# Designing a minibinder for a putative restriction endonuclease domain protein

The target is a putative restriction endonuclease domain-containing protein from Anaerolineae.

Target sequence: MFHTVERHSLEAFEKVISLPENVDKRFEYIAGEICEVPSNPLASQIAMLIGAMLTIFVRQHRLGHVTGSDSGYMVGGDRYAPDVAFISIEKHPDTLPYNIGYLPMPPDLAVEVVSPSDEPRQRSIKITNYLAAGTVVWMVYPLARELEVHAQGQRVRIYGVEDTLEGGDLLPGFEMAIKDIFPTDSEAAGA

Starting binder: MLDITEEEEKELRELAKKVQKKDGSENYPVTYFSDDGIAIALDKEGLAAFFEDKEDAFKYLKEKL

All structures and binding effects here are computed, and none has been tested by experiment.

## The binder's strands and the loop at 47 and 48

What does A48→G do in a loop of the starting binder? The variant is predicted to bind far worse, with no reliable placement on the target. A48 only grazes the target's A31, I125 and N129. Its methyl group may still fill a small space, or glycine may leave the loop too flexible.

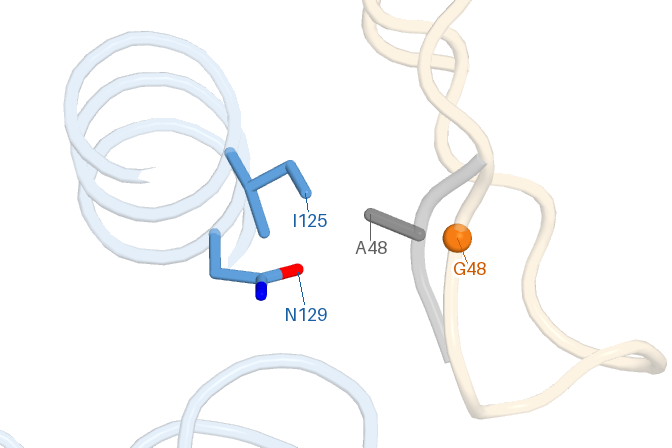
A48→G overlaid on the earlier pose near target I125 and N129, with the old side chain gray, the new one orange and target residues blue. In every panel, a dashed line is a polar contact in that particular model; the text counts only contacts that most of the models share.

How does V30→E, in the first strand, compare with the start? It is predicted to bind worse. Valine rests against the target's T128 and A132. Glutamate keeps A132, reaches L131 and hydrogen-bonds to Q152, but loses T128. The new bond may not repay the cost of putting a charge in a partly nonpolar spot.

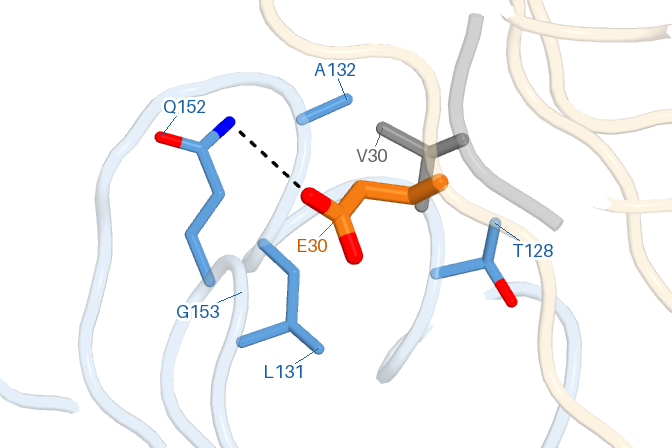
V30→E with target T128, L131, A132 and Q152.

What happens with A48→L? This variant is predicted to bind far worse than the start and has no dependable pose. Leucine probably needs more room than the target leaves beside I125 and N129. Since glycine also fares poorly, the position seems tuned to alanine's size.

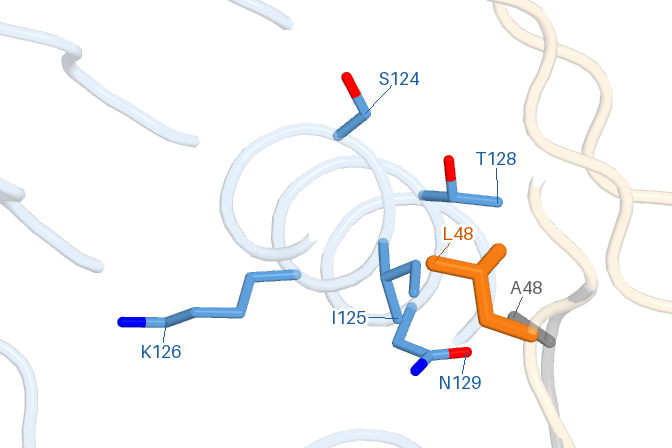
A48→L overlaid on the earlier pose near target I125, T128 and N129.

What is the effect of A41→K in the second strand? Binding is predicted to be worse. Alanine lightly brushes the target's T128 and N129, whereas lysine lies against N129 and hydrogen-bonds to both it and the backbone of G76. The added contacts do not explain the decline, though confining a flexible, charged side chain can be costly.

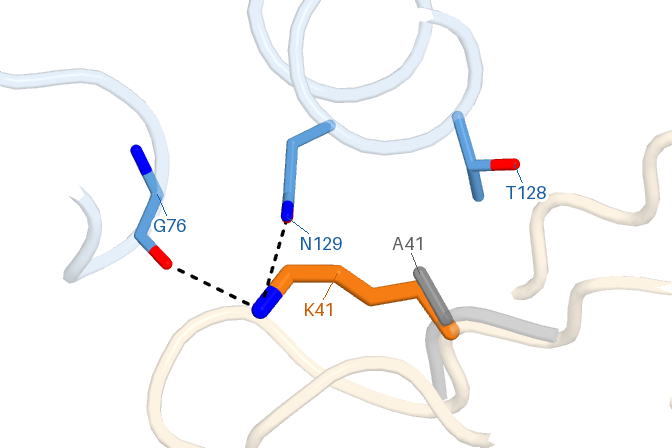
A41→K with target G76, T128 and N129.

How does A41→F + L47→Y + A48→K fare? It is predicted to bind far worse, so the start remains the best design so far. The original loop residue L47 sits against the target's A31, with both alanines near N129, but the variant finds no convincing pose. Three larger side chains may crowd this area, although their effects cannot be separated.

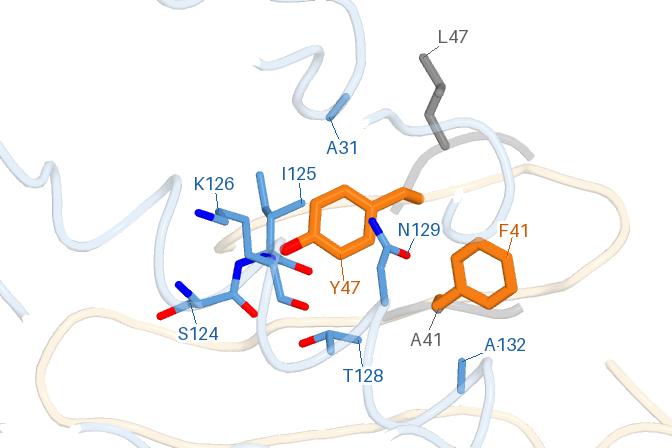
L47→Y and A41→F overlaid on the earlier pose near target A31, I125, T128 and N129.

What comes of L12→I + V30→E + L47→S? The variant is predicted to bind far better and becomes the best design so far, carrying all three replacements forward. S47 keeps leucine's contact with the target's A31 and adds hydrogen bonds to D78 and N129, while the binder's A48 now settles against target I125. E30 bonds to the target's Q152 and touches L131 as well as valine's partners, T128 and A132. Position 12, in the binder's first helix, has no lasting target contact before or after.

Because V30→E alone was unfavorable, a small hydroxyl side chain suited to the polar partners of position 47 is a plausible source of the gain. No variant isolates it, however.

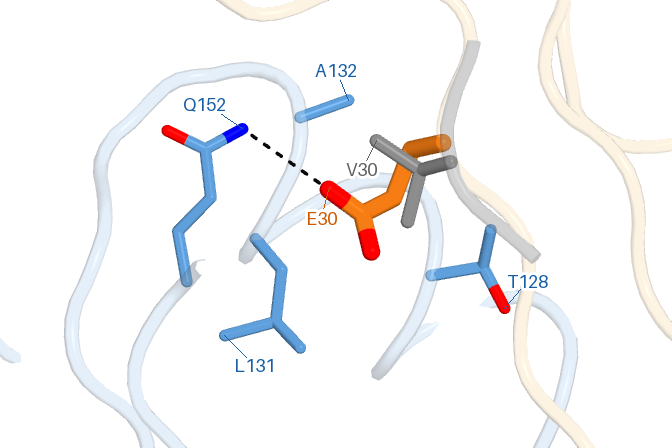
V30→E with target T128, L131, A132 and Q152.

## Binder residues along the target's helical face

Starting from this design, what does Y28→R + A39→G + F50→I do? It is predicted to bind far worse and cannot be placed reliably. Before the change, loop residue Y28 touches the target's A132, A39 in the second strand meets S124 and T128, and F50 in the third covers R121, S124 and I125. Reduced nonpolar packing could be responsible, but this variant cannot show which replacement matters.

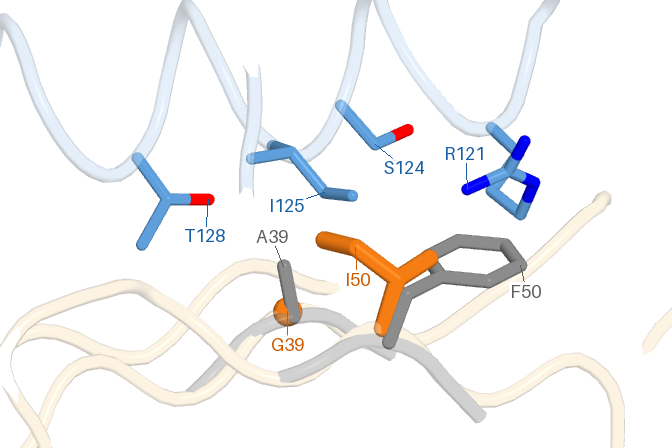
F50→I and A39→G overlaid on the earlier pose near target R121, S124, I125 and T128.

What follows from S47→R? The prediction is far worse binding than for the best design so far, without a trustworthy pose. Serine fits beside the target's A31 while bonding to D78 and N129. Arginine could in principle pair with D78, but is probably too long for the site.

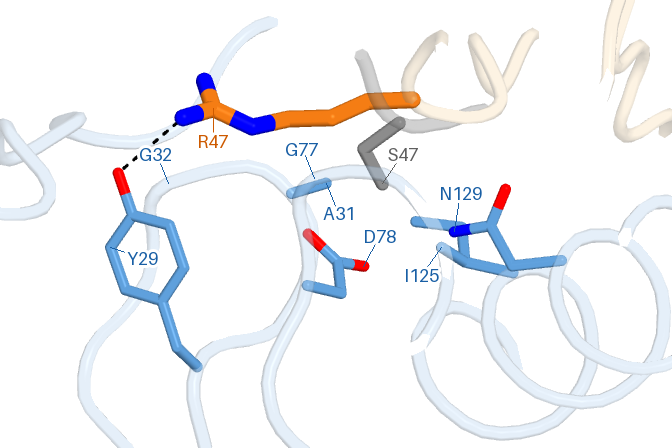
S47→R with target A31, D78 and N129.

And what of A39→H? It too is predicted to bind far worse, with no settled pose. Alanine's methyl group lies directly against the target's S124 and T128, so an imidazole ring would likely hold the binder's strand away from the helix.

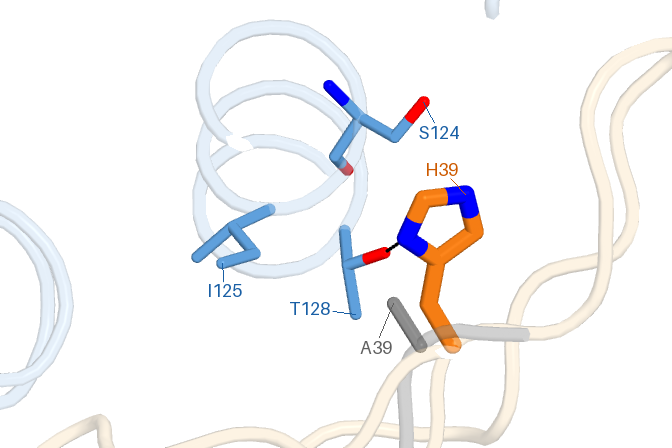
A39→H with target S124, I125 and T128.

What does F50→I do by itself? This single replacement is predicted to bind far worse, and its placement is uncertain. Isoleucine is hydrophobic, but its branched shape probably cannot cover the target's R121, S124 and I125 as a flat ring does. It could alone account for the earlier result with Y28→R + A39→G + F50→I.

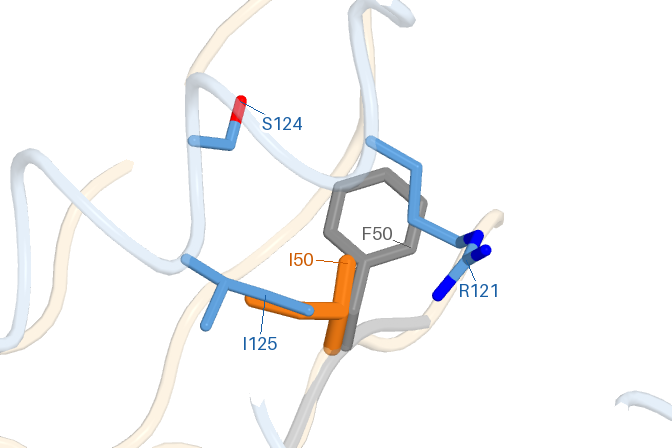
F50→I overlaid on the earlier pose near target R121, S124 and I125.

How does N27→E + E45→D + A48→L, all in loops, compare? The variant is predicted to bind far worse and has no reliable pose. In the best design so far, N27 hydrogen-bonds to the target's Q152 and A132 backbone, and E45 skims G77. A48 nestles against target I125 and T128, with its backbone bonded to N129. Leucine is the likeliest cause given its effect in the starting binder, though the other replacements may contribute.

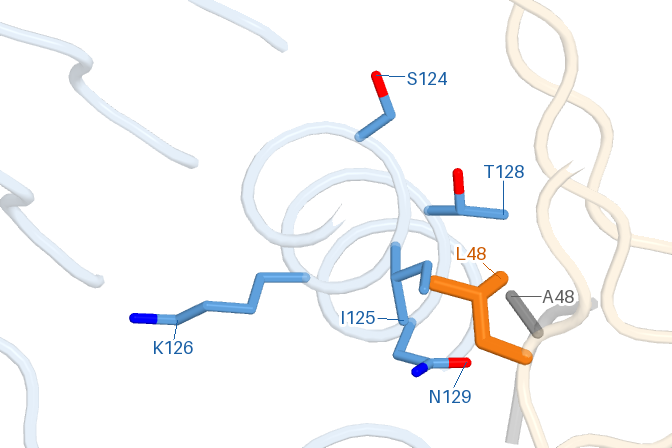
A48→L overlaid on the earlier pose near target I125, T128 and N129.

## The binder's aromatic residues and flanking loops

What is the effect of E52→Q? It is predicted to bind about the same and is not kept. This loop glutamate only just reaches the target's M1, and glutamine makes no persistent contact, suggesting that the charge contributes little.

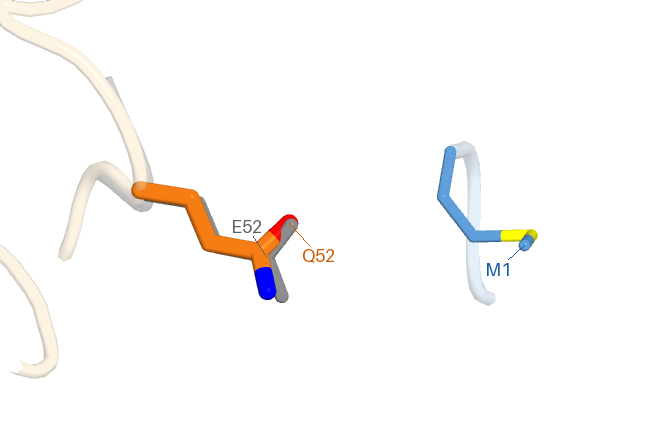
E52→Q with target M1.

What about Y32→F in the first strand? Predicted binding is essentially unchanged, and tyrosine stays. Both rings lie against the target's S124, I127 and H150, although phenylalanine loses T128. The ring appears to do the work, with little need for the hydroxyl.

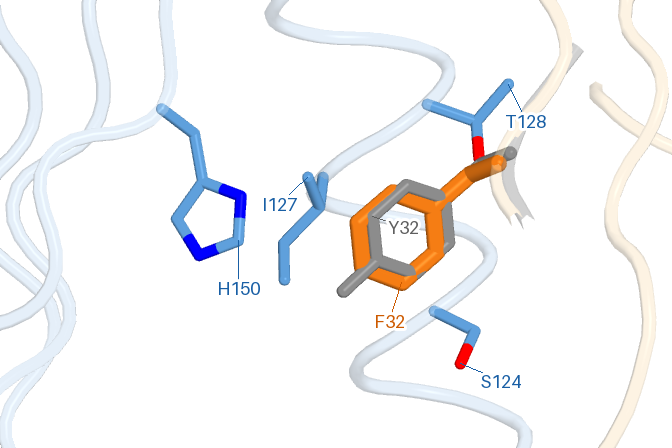
Y32→F with target S124, I127, T128 and H150.

How does E45→M + G46→A + F50→H turn out? It is predicted to bind worse than the best design so far. The backbone hydrogen bond to the target's G77 shifts from binder position 46 to 45, leaving A46 only loosely near G76, G77 and N129. H50 keeps the target's R121 and I125 but loses S124, which instead bonds to the binder's D36. The binder's A48 also loses target I125. Either the altered loop or the smaller, more polar ring could be responsible.

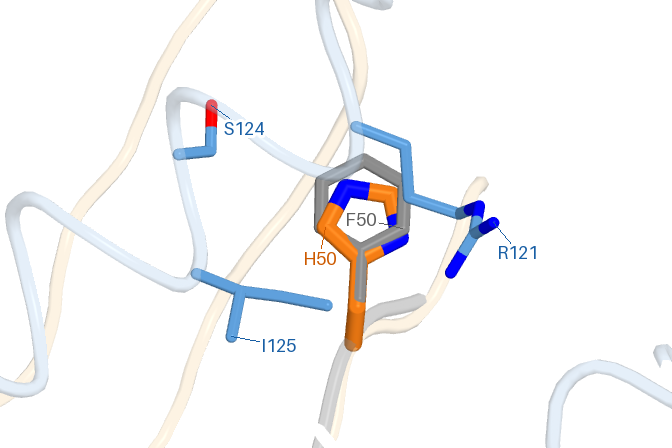
F50→H with target R121, S124 and I125.

What does Y28→E do? The variant is predicted to bind better and becomes the best design so far. Tyrosine touches the target's A132, whereas glutamate has no lasting contact, and the binder's E30 also loses target T128. These losses do not explain the gain, though a charged side chain may suit an exposed loop better than a ring.

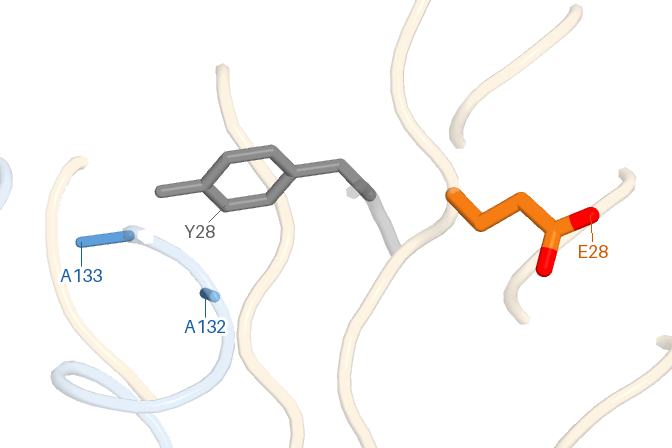
Y28→E with target A132 and A133.

With E28 in place, how does E52→D compare? It is predicted to bind about as well and is not carried forward. Neither acidic side chain holds a contact with the target, so shortening it plausibly matters little.

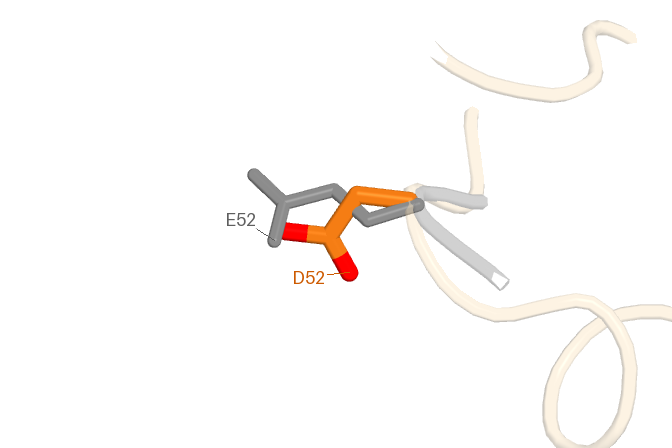
E52→D, with no target residue close enough to be drawn.

What results from N27→P + A39→G + F51→P? Binding is predicted to be far worse, with no credible pose. Neither N27 nor F51 steadily touches the target in the best design so far, but proline restricts the backbone and, at 51, removes an amide hydrogen from the third strand. Glycine removes the methyl that meets the target's S124 and T128. Damage to the fold and lost packing are both possible.

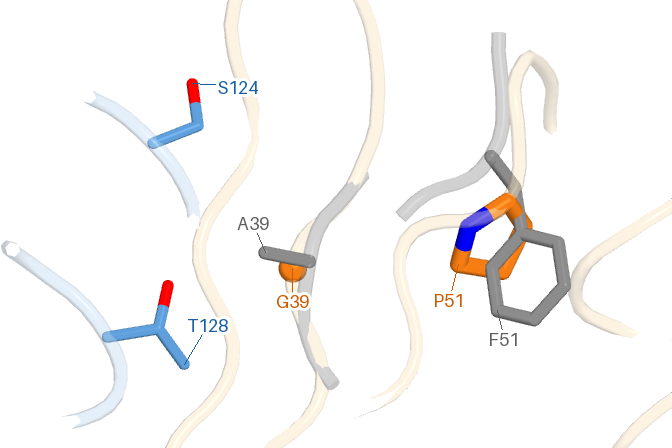
A39→G and F51→P overlaid on the earlier pose near target S124 and T128.

## The whole interface

The best design overall carries L12→I + Y28→E + V30→E + L47→S. It is predicted to bind far better than the start, with a confidently modeled interface.

Final binder: MLDITEEEEKEIRELAKKVQKKDGSENEPETYFSDDGIAIALDKEGSAAFFEDKEDAFKYLKEKL

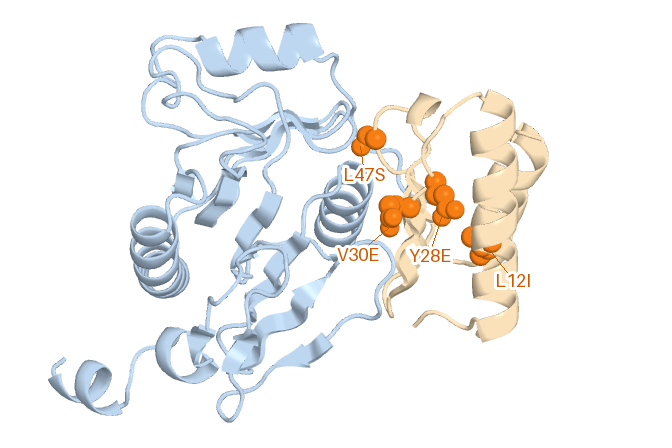
The final complex, with the target pale blue, the binder pale orange and side chains that differ from the start as orange spheres.

The predictions favor a binder that fits closely along the target's helical surface from R121 to A132. That means aromatic rings at binder positions 50 and 32, with phenylalanine preferred at 50 and either tyrosine or phenylalanine at 32, and alanines at 39, 41 and 48.

Polar contacts border this surface. The favored design has a small serine at 47 bonding to the target's D78 and N129, and glycine at 46 pairing with the G77 backbone. Glutamate at 30 reaches the target's Q152, but is supported only in combination with I12 and S47. At the binder's edge, position 28 favors glutamate over tyrosine, while 52 tolerates all three polar residues tried.

The predictions argue against bulky side chains at 39, 41 and 48, arginine at 47, glycine at 48 and isoleucine at 50, and against assuming that extra hydrogen bonds will improve a design.